# Changing a minibinder against Frizzled-9

The target is the FZ domain of human Frizzled-9, a receptor for Wnt proteins. Its site is mostly helical, with a stretch of alanines and glutamates beside a hydrophobic, partly aromatic patch.

Target sequence: RGAAPCQAVEIPMCRGIGYNLTRMPNLLGHTSQGEAAAELAEFAPLVQYGCHSHLRFFLCSLYAPMCTDQVSTPIPACRPMCEQARLRCAPIMEQFNFGWPDSLDCARLPTRNDPHALCMEA

Starting 65-residue minibinder: MTEEEKELLKKIDDFLEEEMSGVLSKKKREKLGKRLAFYALFQLFLGKDADEIFEEAKKIARMYA

Predicted structure:
């Protein structure tokens, strides 16, 4: 009943972010990196715009979560990382009448104080 | 919206209906269309050429195939 094996990060946006291995499925339900890459590509202009210096890392942590053989499940971002991304980037999205995406709902992520859930902090 | 913005969004919607209707359900195409609308309008705001934006939007949509 093992977790899927770790695989090399292949999504171009997520190269060089601090880890080299990921695992599918991610928390968003993508079963392959190709599937994740499609949705992630939609955010490339927002990342390039630079509303938040850690947006790229945050997005990659959800779409291509870090994988290690020490943990059977993918390790997501902690909720505070999501909240900072939302705080800094949601205002520009609102100017185009678009809300913060449901896929990036911070409530689904663990808090840093949860003793039963591992998560990444910037 | 400007006429350029309306034309770009219509081209994206027409593409999704014509090419993606056999790949994605109507509900999924509608959701993708809303996300690509943001992508396209934001790219225009950043000063990118509308023809280039349309080509990139098609590439993104085809990744769901």

The binder's second helix lies across target E42, P45, Y49 and the patch from I92 to F98, while its third helix meets target residues between A37 and E42. All complexes here are modeled, and all outcomes are predicted rather than measured. Each step changes the running best, and only changes that improve its rank carry forward.

## Step 1: F42M, Q43K and D51E

What do two changes in helix 2 and one in helix 3 do?

Result: The rank holds about level. Binder M42 keeps the phenylalanine's contacts except target L46, K43 still meets target P45, and position 51 has no stable contact either way. The start remains the running best.

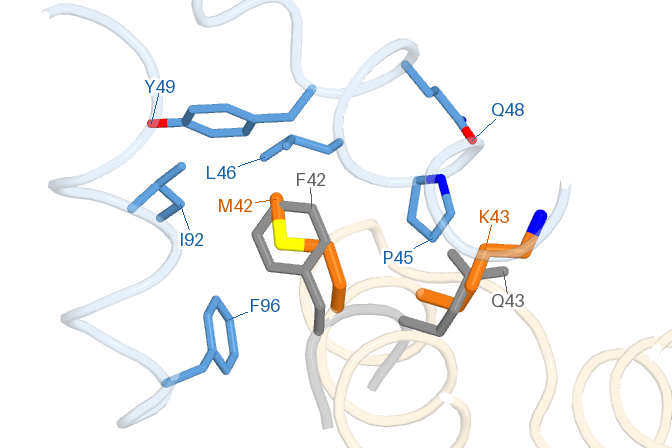
F42M and Q43K near target P45, Y49 and F96, with old side chains gray, new ones orange and target residues blue. In every panel, a dashed line is a polar contact in that particular model; some don't hold up in repeat predictions, and the text doesn't count them.

## Step 2: Y39F

What happens when binder Y39 loses its hydroxyl?

Result: Predicted affinity rises, and Y39F carries forward. Either ring rests against target E42 and P45, so the hydroxyl may have cost energy to bury without earning a hydrogen bond to the target.

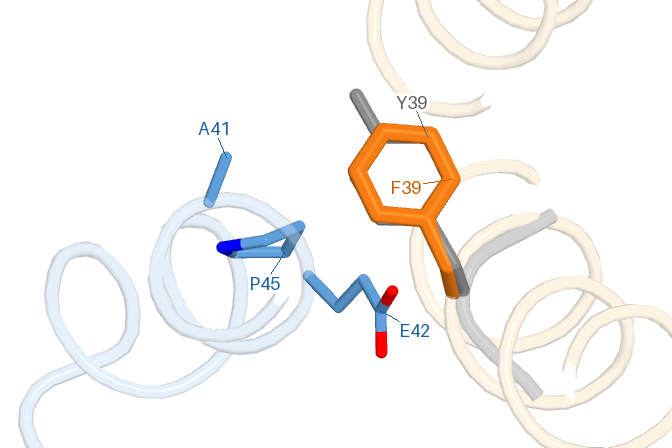
Y39F beside target A41, E42 and P45.

## Step 3: F38Y

And when neighboring F38 gains a hydroxyl?

Result: The calculation strongly disfavors it. Binder F38 nestles among target M93, F96 and F98, whereas the tyrosine variant cannot be placed reliably. That nonpolar patch probably offers a hydroxyl no partner.

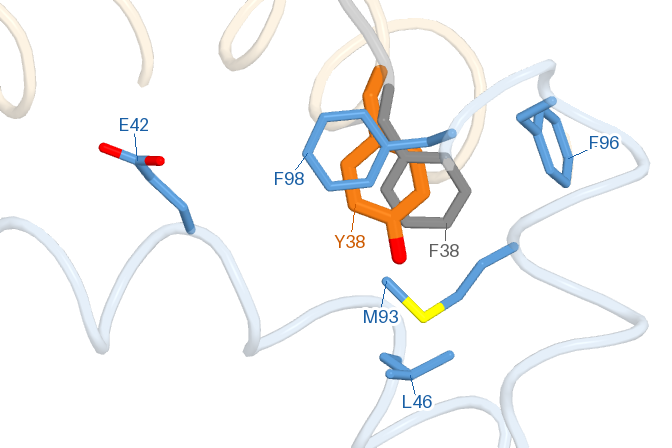
F38Y near target M93, F96 and F98.

## Step 4: K34W, I60D and Y64I

How does a tryptophan in helix 2 fare alongside two changes in helix 3?

Result: The design ranks far lower. Before, binder K34 grazes target F98, I60 contacts target A41 and E42, and Y64 lies on target A38 and hydrogen-bonds to E42. The new binding arrangement is uncertain. Aspartate may repel target E42, and isoleucine lacks the bonding hydroxyl, but no change is isolated here.

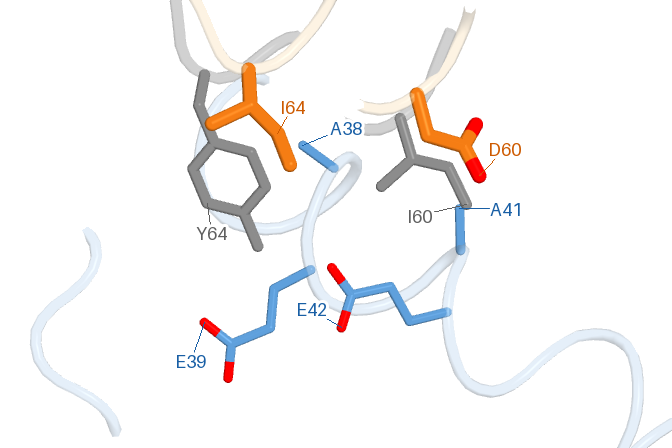
Y64I and I60D near target A38, E39, A41 and E42.

## Step 5: L32Y

What does an aromatic ring do at position 32 of helix 2?

Result: Predicted affinity falls sharply. The leucine only brushes target E42, and the tyrosine only brushes target E39. Elsewhere, binder L46 loses target Y49 and binder I60 loses target E42, despite new salt bridges to target E39. The larger ring may shift how the helices sit.

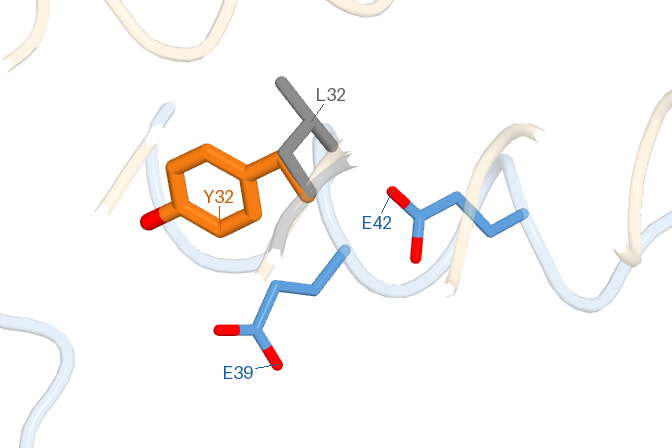
L32Y near target E39 and E42.

## Step 6: R62E

Does reversing a charge in helix 3 matter?

Result: The change is predicted to be harmless, but brings no gain and is not kept. Neither side chain makes lasting contact with the target.

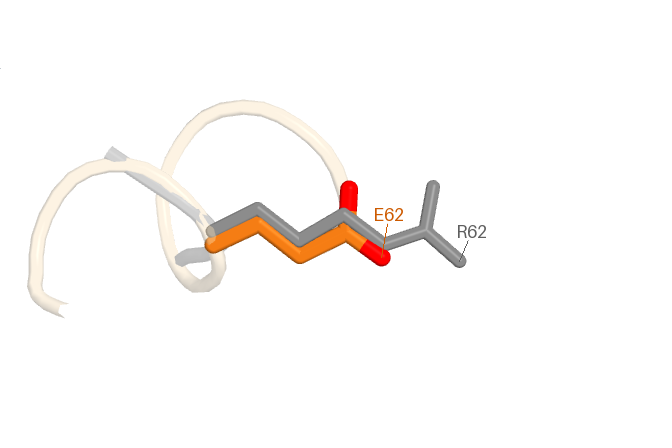
R62E, with no target residue close enough to draw.

## Step 7: K34L

What if leucine replaces this lysine in helix 2?

Result: The design is predicted to bind worse. Both side chains merely skim target F98, and the contacts do not explain the drop.

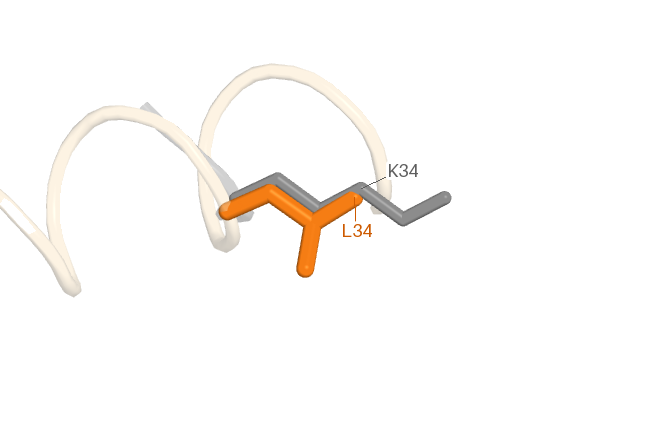
K34L, with no target residue within drawing range.

## Step 8: F42M

How does methionine at binder position 42 fare alone?

Result: Predicted affinity is about unchanged, and F42 stays. Like the ring, methionine reaches target P45, L46, Y49, I92 and F96, suggesting that a flexible nonpolar chain can fill the same space.

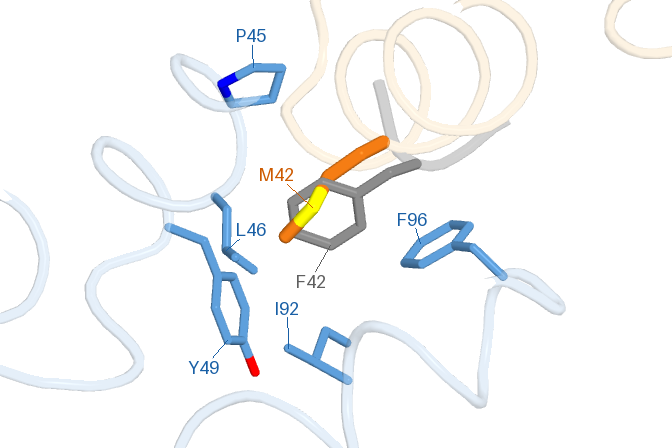
F42M among target P45, L46, Y49, I92 and F96.

## Step 9: K34W, R35N and F38M

What comes of changing three nearby residues in helix 2?

Result: The combination is strongly disfavored, and the modeled complex is unreliable. It removes binder R35, which forms a salt bridge with target E42, and the F38 ring that meets target M93, F96 and F98. Either loss could matter, as could the added tryptophan.

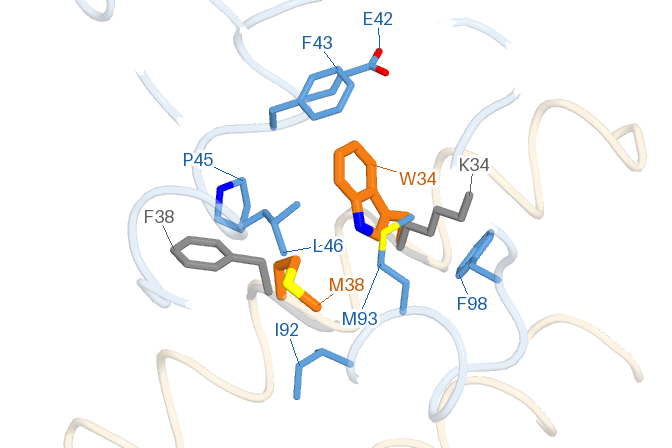
F38M and K34W near target E42, L46, M93 and F98, with the old binder laid onto the new pose.

## Step 10: K31E

What does a charge reversal in helix 2 do?

Result: It is predicted to be helpful, and K31E joins the running best. Neither residue holds a contact with the target, so the interface offers no clear reason. Glutamate might ease repulsion in this lysine-rich stretch of the binder.

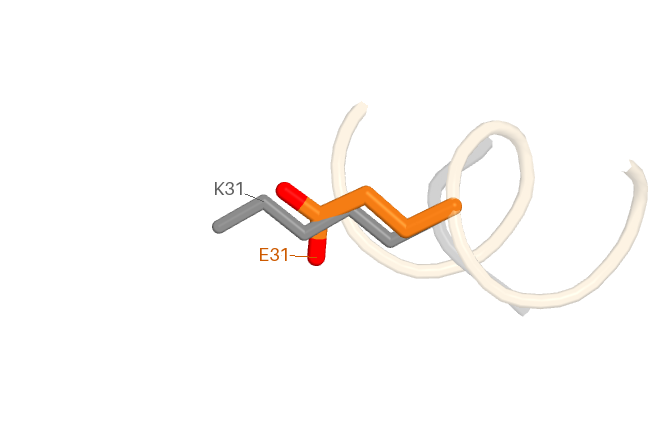
K31E, with no target residue near enough to show.

## Step 11: Q43S, D49E and R62E

How does a smaller residue at binder position 43 combine with two new glutamates?

Result: The design ranks higher, and all three changes carry forward. Serine has less contact with target P45 than glutamine has, while binder F45 gains target Y49 and binder L46 gains target P45 and Q48. Binder E49, in a loop, and E62 stay off the interface. Serine may let helix 2 settle closer, though its effect is not isolated.

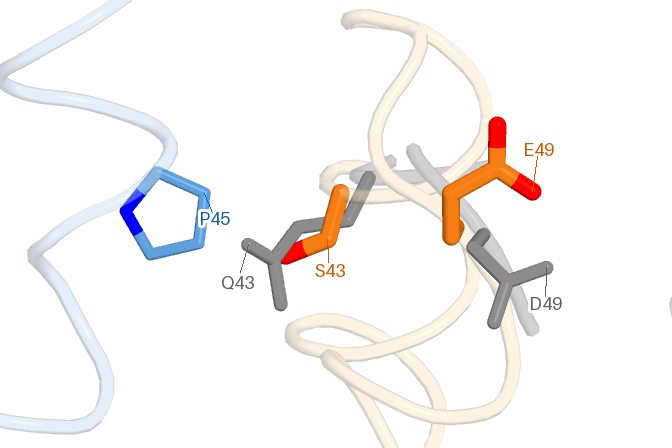
Q43S and D49E, shown with target P45.

## Step 12: F42L, S43L and F45L

What if three positions in helix 2 all become leucine?

Result: The rank hardly moves, so the running best stands. Binder L42 gives up target I92 and F96, L45 keeps target F96 but loses Y49, and L43 leans on target P45. Gains and losses may offset each other.

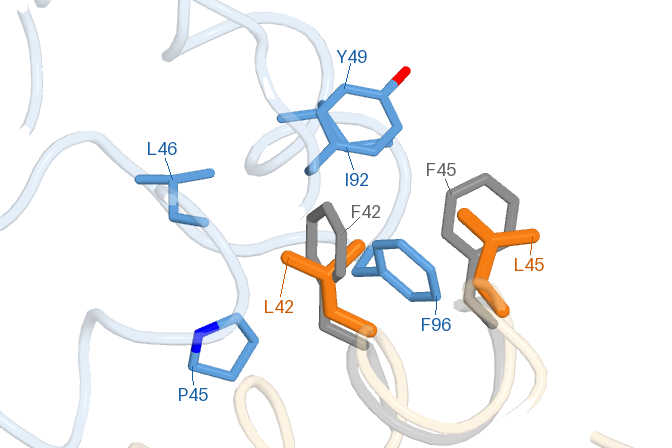
F42L and F45L near target P45, Y49, I92 and F96.

## Step 13: S43I

How does isoleucine fare at binder position 43?

Result: It is predicted to be very harmful. Isoleucine presses on target P45, while binder F45 loses target Y49 and binder L46 loses target P45. Since leucine is tolerated within step 12, branching close to the backbone may matter more than size.

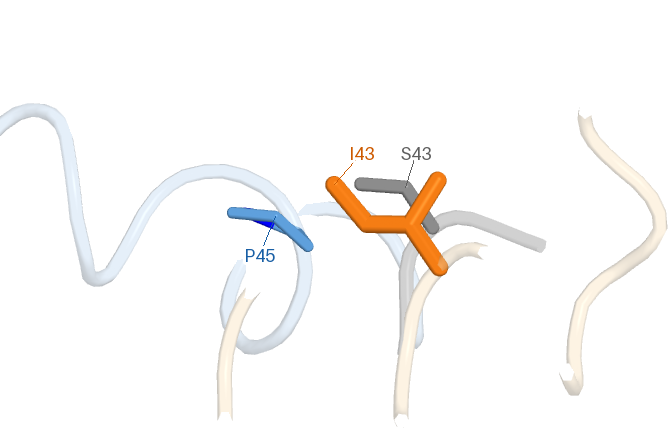
S43I beside target P45.

## Step 14: F42I

And isoleucine at binder position 42?

Result: The calculation has no clear preference, and F42 stays. Isoleucine retains target P45 and F96 but misses target L46, Y49 and I92. This position appears to accept varied nonpolar shapes.

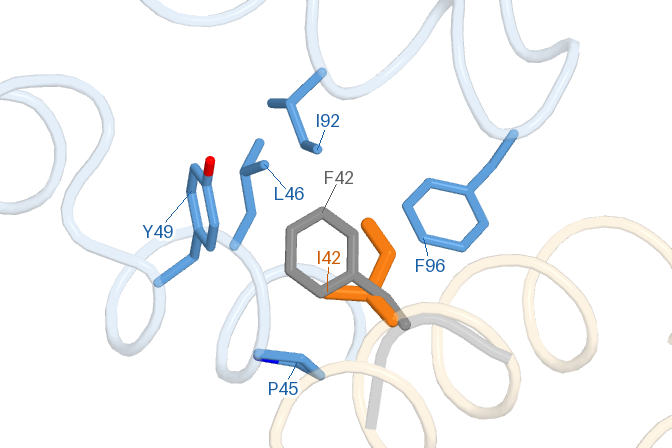
F42I among target P45, L46, Y49, I92 and F96.

## Step 15: F39Y, S43Q and E49D

What happens when three binder positions return to their starting residues?

Result: Predicted affinity falls. Binder Y39 keeps target E42 and P45, and Q43 rests on P45 again, but binder F45 loses target Y49 and binder L46 loses target P45. This agrees with steps 2 and 11 without singling out one change.

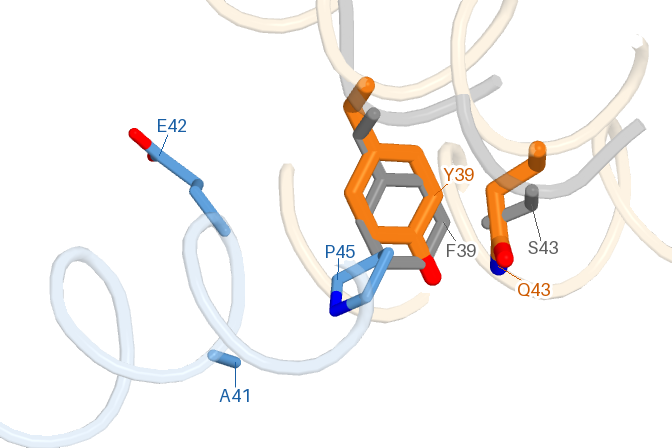
F39Y and S43Q near target A41, E42 and P45.

## Step 16: S43P

What does proline do at binder position 43?

Result: The design ranks lower. Proline contacts target P45 more fully than serine, yet binder F45 and L46 part from target Y49 and P45, respectively. Lacking a backbone amide hydrogen, proline may distort helix 2.

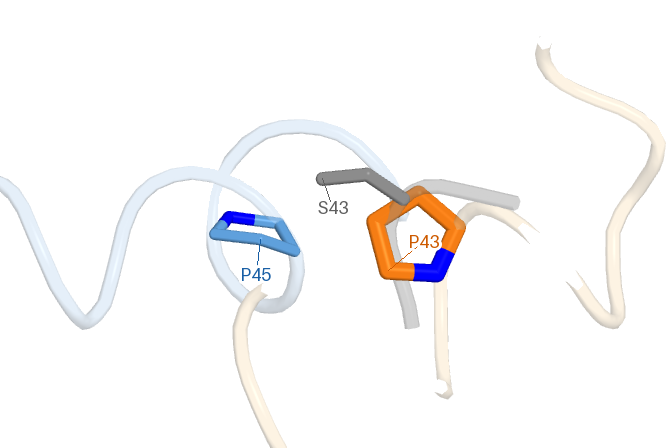
S43P next to target P45.

## Step 17: F42Y

How does tyrosine compare with phenylalanine at binder position 42?

Result: The design is predicted to bind far worse, with no dependable placement on the target. Binder F42 sits amid target P45, L46, Y49, I92 and F96. Given the tolerated nonpolar replacements, burying a hydroxyl or fitting its extra length is the likely problem.

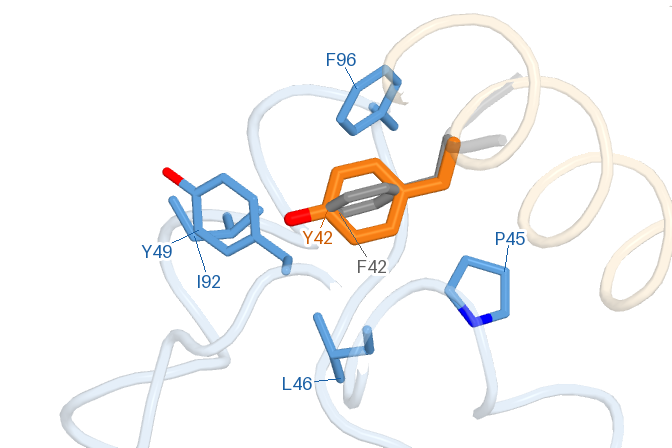
F42Y with target P45, L46, Y49, I92 and F96.

## Step 18: F39H, S43Q and A50S

What follows from putting histidine, glutamine and serine at these binder positions?

Result: The calculation strongly disfavors the set. Binder H39 still meets target E42 and P45, Q43 meets target P45, and position 50 remains off the interface. Binder F45 and L46 lose the same contacts as in step 15. Polar histidine may pack less favorably than phenylalanine, but it is not tested alone.

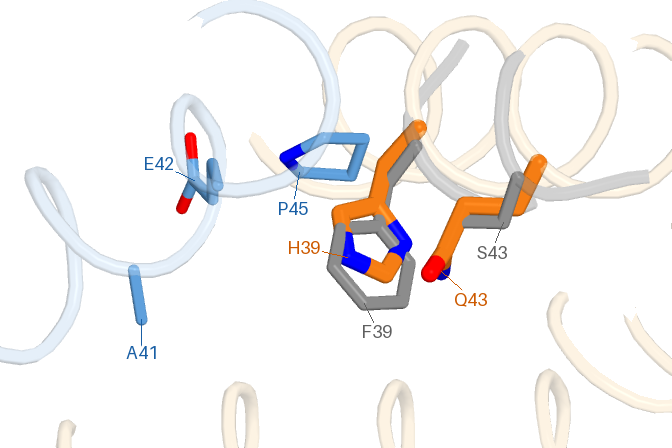
F39H and S43Q beside target A41, E42 and P45.

## Step 19: M63I

What if isoleucine replaces the methionine near the end of helix 3?

Result: The design ranks far lower. Methionine spans target A37 and A38, while isoleucine reaches only A38. Binder L41 also loses target F96, and binder L46 loses target Q48. A long, flexible chain may cover this shallow alanine surface better.

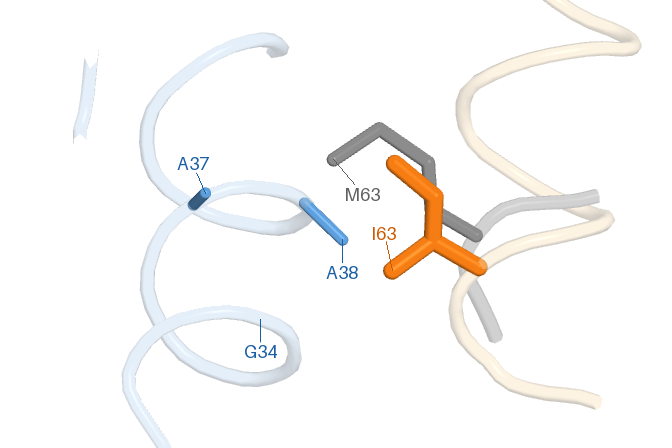
M63I near target G34, A37 and A38.

## The final design

The overall best comes from step 11. It carries K31E, Y39F, Q43S, D49E and R62E, has a confidently modeled interface, and is predicted to bind far better than the start.

Final sequence: MTEEEKELLKKIDDFLEEEMSGVLSKKKREELGKRLAFFALFSLFLGKEADEIFEEAKKIAEMYA

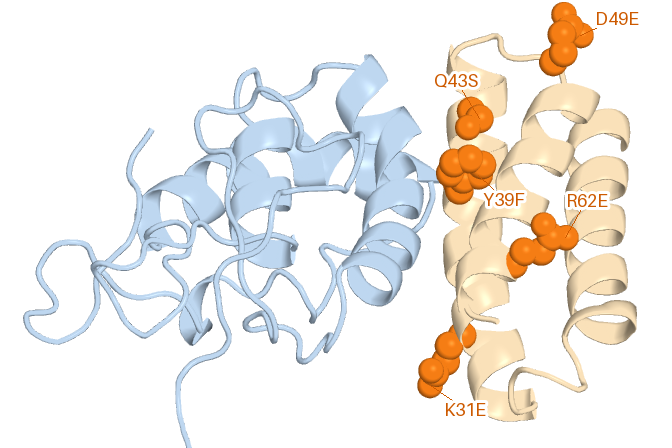
The final complex, with the target pale blue, the binder pale orange and side chains that differ from the start as orange spheres.

## What this target wants from a binder

The predictions favor a nonpolar face on helix 2. Binder F38 meets target M93, F96 and F98, and binder F39 lies over target E42 and P45. Phenylalanine outranks tyrosine at both. Position 42 accepts phenylalanine, methionine or isoleucine, while binder L41, F45 and L46 extend the face across target F96 and Y49.

Around target E42, the favored design keeps a salt bridge from binder R35, a hydrogen bond from Y64 and packing from I60, though none is tested alone. Methionine is preferred to isoleucine at binder position 63, and glutamate to lysine at 31. Serine at 43 is favored in combination with binder E49 and E62.

The predictions argue against tyrosine at binder positions 32, 38 and 42, isoleucine or proline at 43, and leucine at 34.